The target was a putative secreted protein from Longispora fulva, possibly a single domain of it.

Target sequence: MAVSPEQTVEVVLPERGGTGYRWELEPLPAGVKLVSDRVEPGALPGAPGHRVFTLCASLTADSHVRARLRRSWEPVELTADRFSIRLVR

Starting antibody Fv, with heavy (HC) and light (LC) chains each numbered sequentially: VH: EVQLVESGGGLVQPGGSLRLSCVASGLSLDGLKFSWVRQAPGKGLEWVSAIYVVIDYEYYSDSVKGRFTISRDSSMNTLYLQMDSLRVEDTAVYFCARIGPFDEDSSGDSGNYFDYWGQGTLVTVSS VL: QSVVTQPPSVSAAPGQKVTISCSGGSFNIGSMDVSWYQQLPGTAPKLLIYDDNKRPSGIPDRFSGSKSGTSATLDITGLQTGDEADYYCGTWDYSRRTSVFGGGTKLTVL

The two are predicted to dock like this:
């Protein structure tokens, strides 16, 4: 995903709050900062929604933004899923 | 040994309905992601739908959204595709496939590939 | 038309090398991992390559994948008559939030 300086990028990931699973960002690469972290609920009560990470990127090289889906009270070895997206200068 | 076996295909008139089944053996549906992929006669592969079982999240292609419903029954280790309002262009062999796991020990890449496939079941929509 | 494009056919003699391309955009091949599938006549697809360039167990190293920009490539060396098949690339399209496949490439071994 090509980005320009000061441009924001949204990473939208599926989540269902009642399961206890949450998306967590892994350490961000140089030049990438987290602007906001919010949950967008589903259309109906109990329906799945999305977690939205808003990032601001000023890249000097191609980088990866990574996230993992886990329950915070469980060991990291029980991570249910991972996500990776490539950002290009 | 991992196997995925589809069934429920057949001949149906436009506007009709069918329910496809995919029975898994050698693996549990829990904690995994699965997909339906179809192939019209003489044509290429077309992704149809996916389910992310751990959070019960469903994905649909635009061509089937609102007409098809993916679901599962973990007690029967079975994945379903309910197909309503069928059209001639839905004629295809329907495969179920497992979306492969992520690799914890490498780059942390996402599981966006299909590592096990069933043999397919034919759906023909025709007057 | 497919969001991701492939040549409709390629051919080469036994023992030679063939290259199959897969072209997409920044919201799919450019930012997401690519996989490759072999479909022998009358059979289900089989995974050849995942995560751009990794081979699952049992796939010989004469199959290799690579990616540059928004284009991915499957190389097959030491061609055998048993390699005659349709080949598909697949990826995730982040903007559509769907899996996508290329249109397929028919390999003929002459």
């Amino acid at each position: 995903m090509a980005v320009s300086p000061e441009q924001t990028v949204e990473v939208v990931l599926p989540e269902r709050g009642g399961t206890g699973y949450r998306w967590e960002l892994e350490p961000l690469p140089a030049g990438v900062k987290l602007v906001s972290d919010r949950v967008e609920p589903g259309a109906l009560p109990g329906a799945p929604g999305h977690r939205v990470f808003t990032l601001c990127a000023s890249l000097t090289a191609d980088s990866h933004v990574r996230a993992r889906l886990r329950r915070s009270w469980e060991p990291v070895e029980l991570t249910a899923d991972r996500f990776s997206i490539r950002l290009v200068r | 040994e991992v196997q995925l076996v589809e069934s429920g295909g057949g001949l149906v008139q436009p506007g009709g309905s069918l329910r496809l089944s995919c029975v898994a053996s050698g693996l549990s549906l829990d904690g995994l992601k699965f997909s339906w992929v179809r192939q019209a006669p003489g044509k290429g592969l077309e992704w149809v739908s996916a389910i992310y079982v751990v959070i019960d999240y469903e994905y649909y292609s635009d061509s089937v959204k609102g007409r098809f419903t993916i679901s599962r029954d973990s007690s029967m280790n079975t994945l379903y595709l309910q197909m309503d309002s069928l059209r001639v262009e839905d004629t295809a062999v329907y495969f179920c496939a497992r979306i492969g796991p992520f690799d914890e020990d490498s780059s942390g890449d996402s599981g966006n590939y299909f590592d096990y496939w069933g043999q397919g079941t034919l759906v023909t929509v025709s007057s | 038309q497919s969001v991701v494009t492939q040549p409709p056919s390629v051919s080469a003699a036994p023992g030679q090398k063939v290259t199959i391309s897969c072209s997409g955009g920044s919201f799919n091949i450019g930012s997401m991992d690519v996989s490759w599938y072999q479909q022998l006549p009358g059979t289900a697809p089989k995974l050849l390559i995942y995560d751009d360039n990794k081979r699952p167990s049992g796939i010989p190293d004469r199959f290799s994948g690579s990616k540059s920009g928004t284009s991915a490539t499957l190389d097959i060396t030491g061609l055998q008559t048993g390699d005659e098949a349709d080949y598909y690339c697949g990826t995730w399209d982040y903007s559509r939030r769907t899996s996508v496949f290329g249109g397929g490439t028919k390999l003929t071994v002459l």

All structures and outcomes here were computed, and none has been tested experimentally.

The first trial was HC Tyr57Trp, and predicted binding deteriorated relative to the starting design. In CDR-H2, the tyrosine had rested against target Pro14, Pro48 and His50 and hydrogen-bonded to the histidine. Tryptophan kept the packing and reached Gly49, but the hydrogen bond disappeared, as did the contact between HC Ile55 and target Thr19. The larger ring apparently did not compensate, and tyrosine stayed.

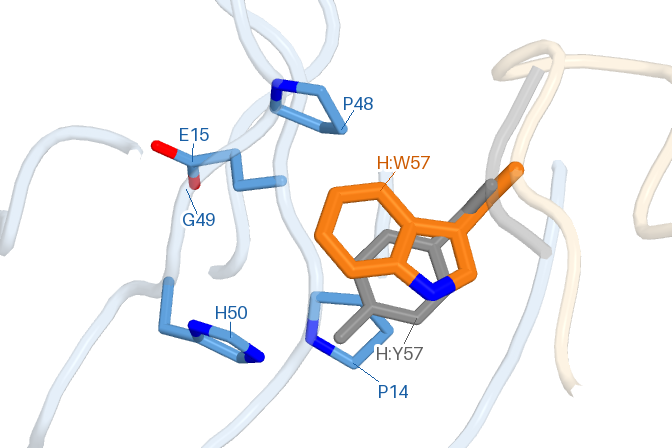
HC Tyr57Trp beside target Pro14, Pro48, Gly49 and His50, with the old side chain gray, the new one orange and target residues blue. These views use one predicted model apiece and draw its polar contacts as dashes; the text follows the consensus of the predictions, so the two can differ.

Following LC Ser31Ala, the modelled complex was more stable, and this became the running best. Like serine, this CDR-L1 alanine touched target Met1 and Ile85 and made a backbone hydrogen bond with Arg86. Nearby, LC Ser26 gained a backbone bond to Met1. The hydroxyl seemed dispensable, and a methyl group probably suited its nonpolar neighbours better.

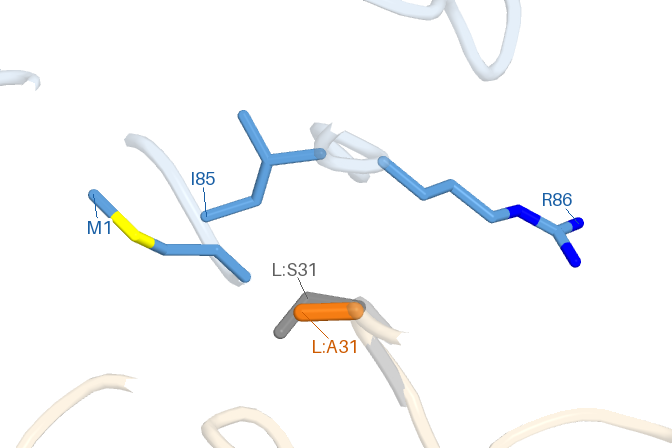
LC Ser31Ala with target Met1, Ile85 and Arg86.

For HC Tyr57Arg + LC Gly30Phe, computed binding was far weaker, and both were dropped. The variant could not be placed reliably on the target. Arginine removed the aromatic ring beside target Pro14, Pro48 and His50, while phenylalanine added bulk where glycine had only grazed Met1 and Arg86. Either could have been responsible.

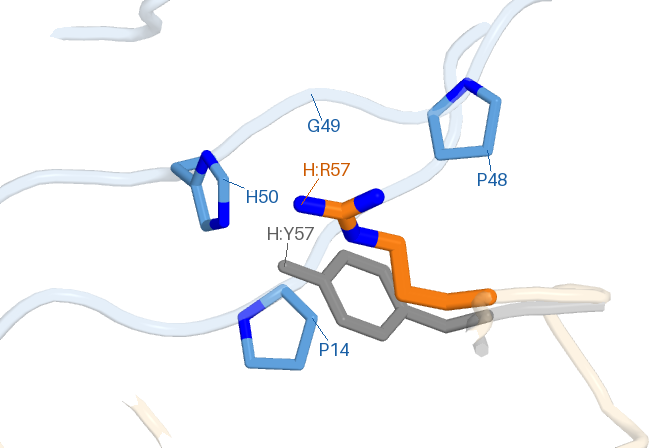
HC Tyr57Arg near target Pro14, Pro48 and His50.

With HC Ile55Tyr, predicted binding deteriorated, so isoleucine was retained. This CDR-H2 residue had nestled against target Pro14, Thr19 and Tyr21. Tyrosine kept Pro14 and a backbone bond to Arg16, but left Thr19 and Tyr21 for Leu69 and a hydrogen bond to Asp81, partners that HC Tyr52 lost. LC Arg97 also gained a bond to target His50. The long ring seemed to take over a neighbour's contacts while vacating a patch better filled by a compact hydrophobe.

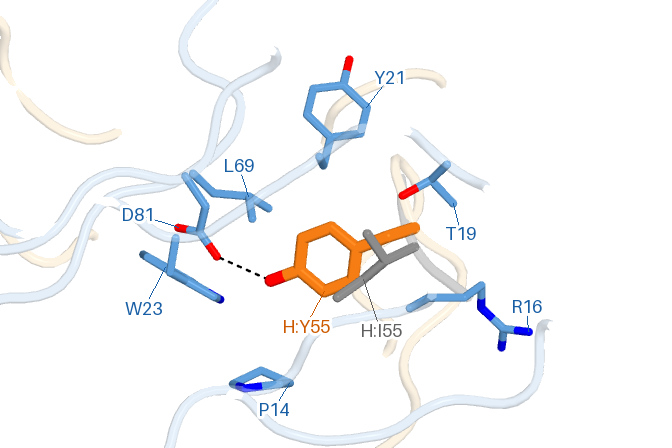
HC Ile55Tyr among target Pro14, Thr19, Tyr21, Leu69 and Asp81.

After HC Ser107Pro + LC Met32Phe, the complex was predicted to be more stable, and both entered the running best. In CDR-L1, methionine had touched target Ile85, whereas phenylalanine covered Phe83 as well. In CDR-H3, proline gave up serine's backbone bond to target Arg66, but HC Glu104 gained a salt bridge to Arg82 and HC Asp109 gained hydrogen bonds to His64 and Ser84. HC Tyr52 lost its hold on Leu69 and Asp81. Broader hydrophobic cover and a stiffer loop were both plausible causes, and neither substitution was tried alone.

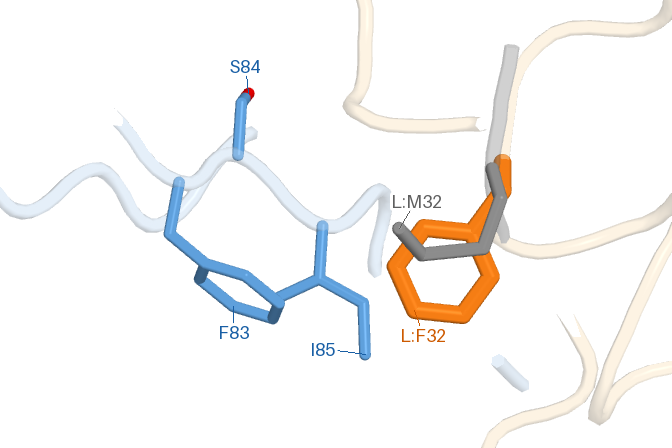
LC Met32Phe beside target Phe83, Ser84 and Ile85.

Computed binding was much weaker for HC Asp56Phe + HC Ser110Leu, which gave no dependable binding geometry and was discarded. Asp56 in CDR-H2 had bonded through its backbone to target Arg16. Ser110 in CDR-H3 had lain against target Phe83 and gripped the Ser84 backbone through both main chain and hydroxyl. Larger nonpolar groups may have crowded either of these close approaches.

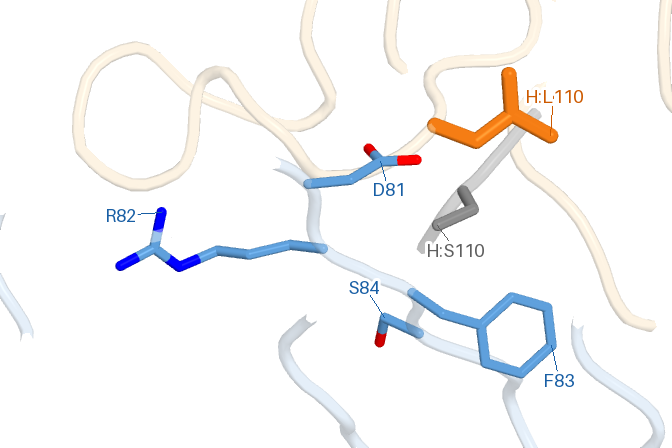
HC Ser110Leu near target Arg82, Phe83 and Ser84, with the variant laid onto the earlier design's pose.

With HC Gly108Lys + LC Tyr94Val, predicted binding fell far below the running best, and neither was kept. Lysine lost the backbone bond that the CDR-H3 glycine had made to target Ser84, and HC Asp109 slipped off Arg86. In CDR-L3, tyrosine had packed against target Met1 and Ile85 and bonded to the backbone of Glu10 and Val11; valine merely brushed Met1 and Ile85. HC Tyr52 recovered its Leu69 and Asp81 contacts, evidently without offsetting these losses.

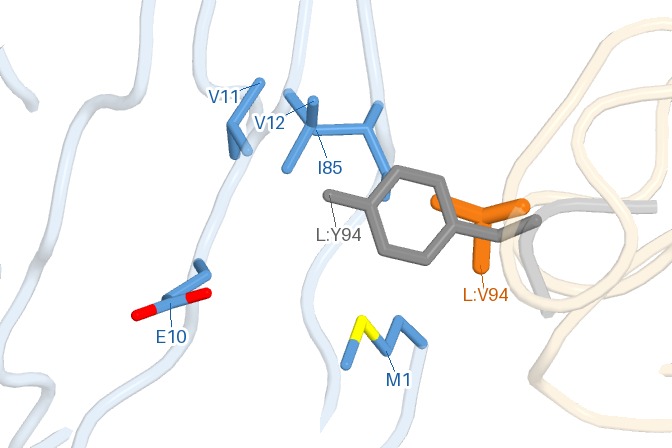
LC Tyr94Val with target Met1, Glu10, Val11 and Ile85.

Following LC Tyr94Asn alone, the modelled complex was far less stable, and tyrosine remained. Asparagine made only glancing contact with target Met1 and Glu10, reproducing neither the packing nor the hydrogen bonds. Changing this position was therefore enough for a large predicted loss. Together with the valine result, this suggested a need for tyrosine's combination of reach, nonpolar surface and terminal hydroxyl.

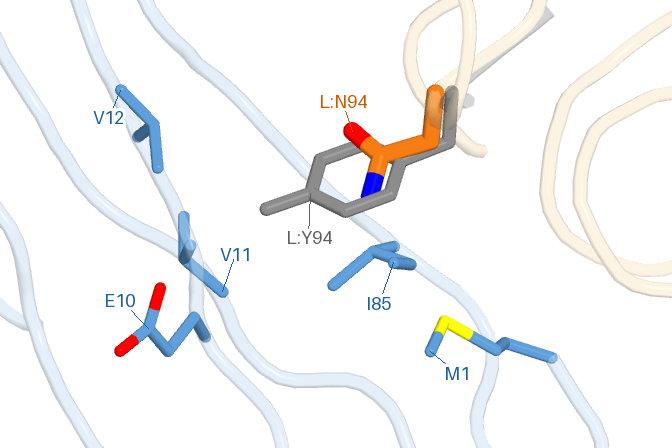
LC Tyr94Asn with target Met1, Glu10, Val11 and Ile85.

For HC Asp109Asn, computed binding was essentially unaltered, and the running best stood. The amide preserved aspartate's hydrogen bonds to target His64 and Ser84 and its contact with Arg86. A potentially repulsive approach between Arg86 and LC framework residue Lys67 disappeared, with no net benefit. Negative charge thus appeared unnecessary at this CDR-H3 position.

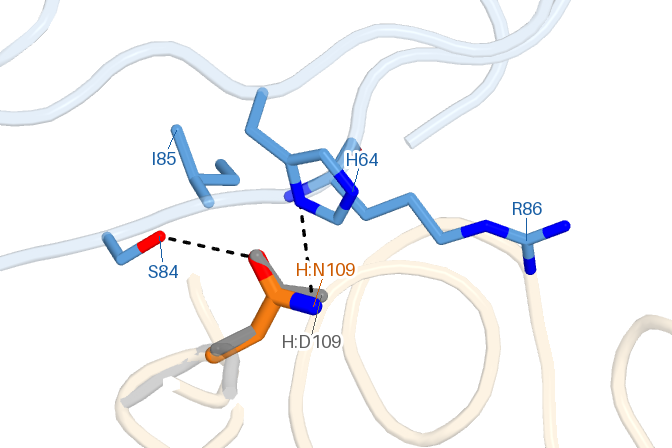
HC Asp109Asn beside target His64, Ser84 and Arg86.

With HC Lys33Ser, predicted binding deteriorated sharply, and the substitution was rejected. The CDR-H1 lysine had formed a salt bridge with target Asp81, which short, neutral serine could not replace. The variant had no well-defined position on the target, suggesting that this charge pair helped anchor the antibody.

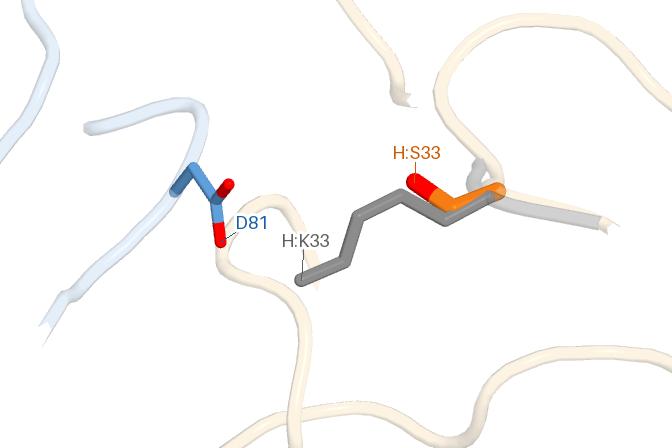
HC Lys33Ser opposite target Asp81, with the variant laid onto the earlier design's pose.

After HC Ser110Thr, the modelled complex was about equally stable, so serine was kept. Threonine lost the hydrogen bonds to target Ser84 but lay along Arg82, Phe83 and Ser84. HC Glu104 lost its salt bridge and HC Asp109 its bonds to His64 and Ser84, while the backbones of HC Ser106 and Asp109 bonded to Arg82. CDR-H3 seemed to have found a comparable alternative fit against this strand.

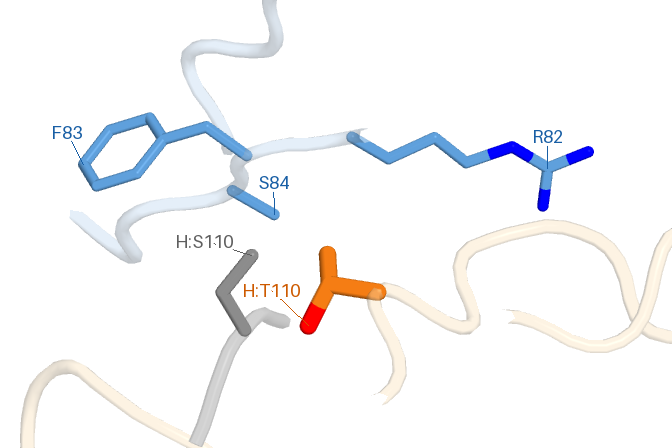
HC Ser110Thr along target Arg82, Phe83 and Ser84, with the old binder laid onto the new pose.

Computed binding was also little changed for HC Tyr52Met, which was not adopted. By then, this CDR-H2 tyrosine leaned only on target Pro14, and methionine just skimmed Pro14, Leu69 and Asp81. The Glu104 salt bridge and Asp109 hydrogen bonds of the HC again vanished without evident cost. Neither those bonds nor the ring at position 52 appeared essential.

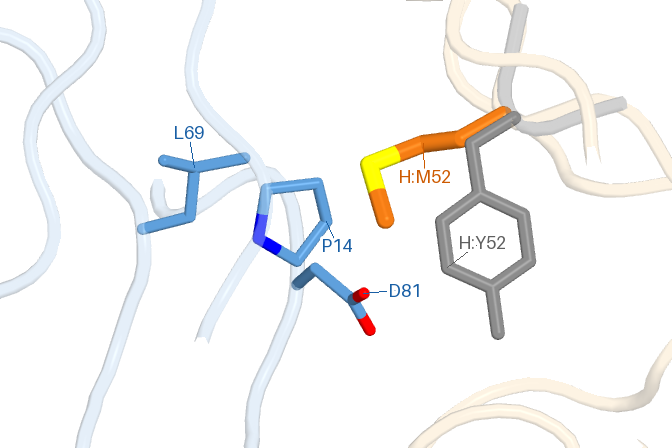
HC Tyr52Met near target Pro14, Leu69 and Asp81.

With LC Arg97Gln, predicted binding improved, giving a new running best. The CDR-L3 arginine had rested against target Val12, which glutamine scarcely reached, and no contacts appeared elsewhere. The contacts did not explain the gain, although removing a charge from beside a nonpolar residue may have helped.

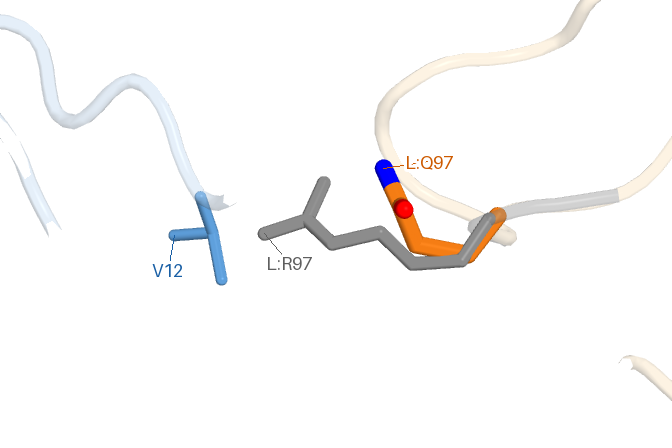
LC Arg97Gln next to target Val12.

Following HC Ile55Lys, the complex was predicted to be far less stable, with no reliable docking arrangement, and isoleucine stayed. It had been touching target Pro14, Glu15, Thr19 and Tyr21, with its backbone bonded to Arg16. Lysine probably fitted poorly in this largely nonpolar patch. As with tyrosine, a longer side chain with a polar tip did not replace the branched hydrocarbon.

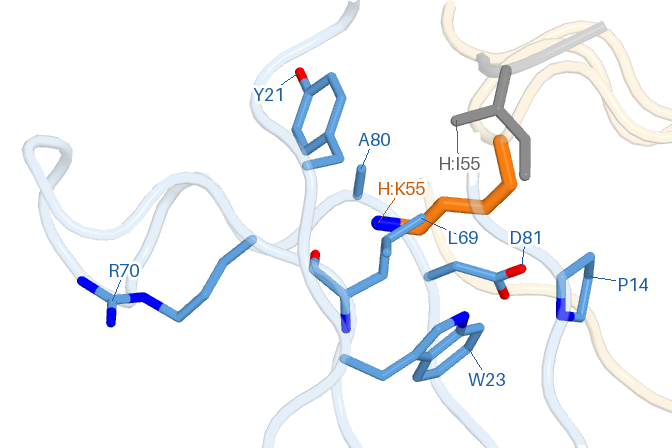
HC Ile55Lys near target Pro14, Tyr21, Leu69 and Asp81, with the variant laid onto the earlier design's pose.

For HC Ser110Asp + LC Ser26Thr, computed binding was far weaker, and neither was carried forward. Aspartate still touched target Phe83 but lost the bonds to Ser84. In CDR-L1, threonine exchanged a hydrogen bond to the target Ala2 backbone for packing against Met1 and Ala2. HC Val54, Glu104 and Asp109 also lost contacts with target Ala80, Arg82 and His64, respectively. Since Ser110Thr had shed the Ser84 bonds harmlessly, the new charge was a likelier cause than their loss, though the LC substitution could not be excluded.

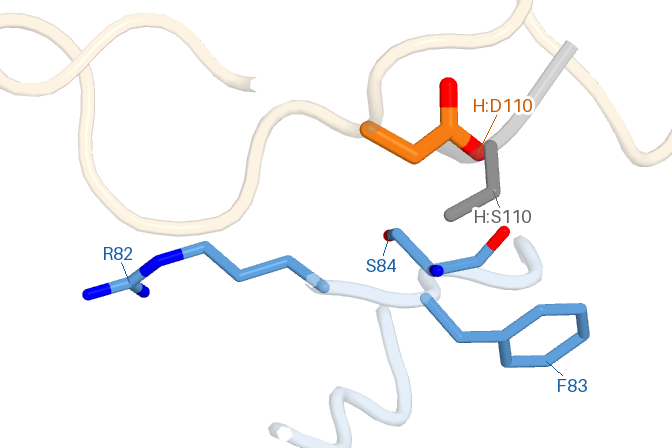
HC Ser110Asp along target Arg82, Phe83 and Ser84, with the old binder laid onto the new pose.

With HC Phe102Trp, predicted binding remained about level with the running best, and phenylalanine was retained. In CDR-H3, it had touched target Arg82; tryptophan extended over Phe83 and Ser84 too, while LC Tyr94 lost contact with Met1. There seemed to be room for a larger ring, but no net reward.

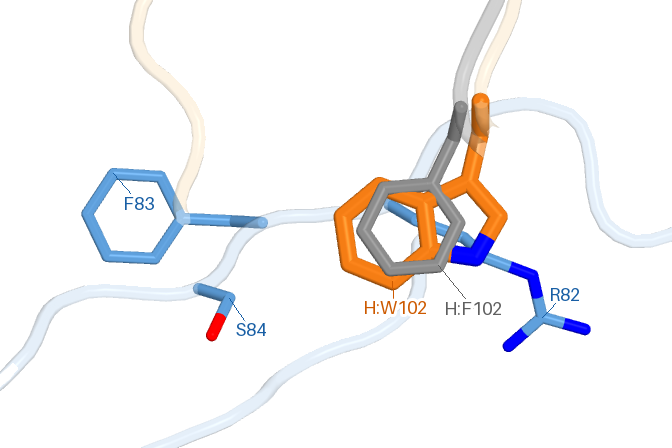
HC Phe102Trp against target Arg82, Phe83 and Ser84.

The best design overall carried HC Ser107Pro + LC Ser31Ala + LC Met32Phe + LC Arg97Gln. Its interface was modelled with confidence, and its predicted binding was far better than at the start.

Final sequence: VH: EVQLVESGGGLVQPGGSLRLSCVASGLSLDGLKFSWVRQAPGKGLEWVSAIYVVIDYEYYSDSVKGRFTISRDSSMNTLYLQMDSLRVEDTAVYFCARIGPFDEDSPGDSGNYFDYWGQGTLVTVSS VL: QSVVTQPPSVSAAPGQKVTISCSGGSFNIGAFDVSWYQQLPGTAPKLLIYDDNKRPSGIPDRFSGSKSGTSATLDITGLQTGDEADYYCGTWDYSRQTSVFGGGTKLTVL

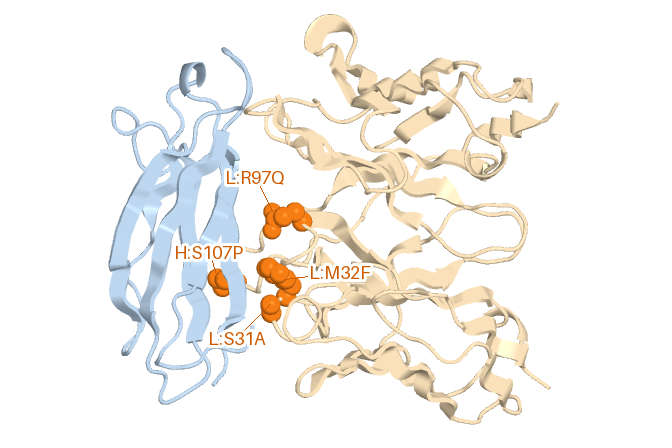
The whole final complex, with the target pale blue, the binder pale orange and side chains that differ from the start as orange spheres.

For this target, the predictions favored a positive charge at HC 33 facing target Asp81, a compact hydrophobe at HC 55 against Pro14, Thr19 and Tyr21, and tyrosine at HC 57 bonding to His50. They also favored tyrosine at LC 94, spanning target Met1, Ile85 and the backbone around Glu10. Alanine at LC 31 and neutral glutamine at LC 97 each helped, while phenylalanine at LC 32, covering target Phe83 and Ile85, was supported only together with proline at HC 107.

Along the target strand from Arg82 to Arg86, the predictions allowed some freedom: either aromatic ring tried at HC 102, aspartate or asparagine at HC 109, and serine or threonine at HC 110. They argued against shortening HC Lys33 or LC Tyr94, lengthening or charging HC Ile55, and enlarging HC Tyr57. Leucine or aspartate at HC 110 and larger residues at HC 56, HC 108 or LC 30 also warranted caution, though each was tried only as part of a pair.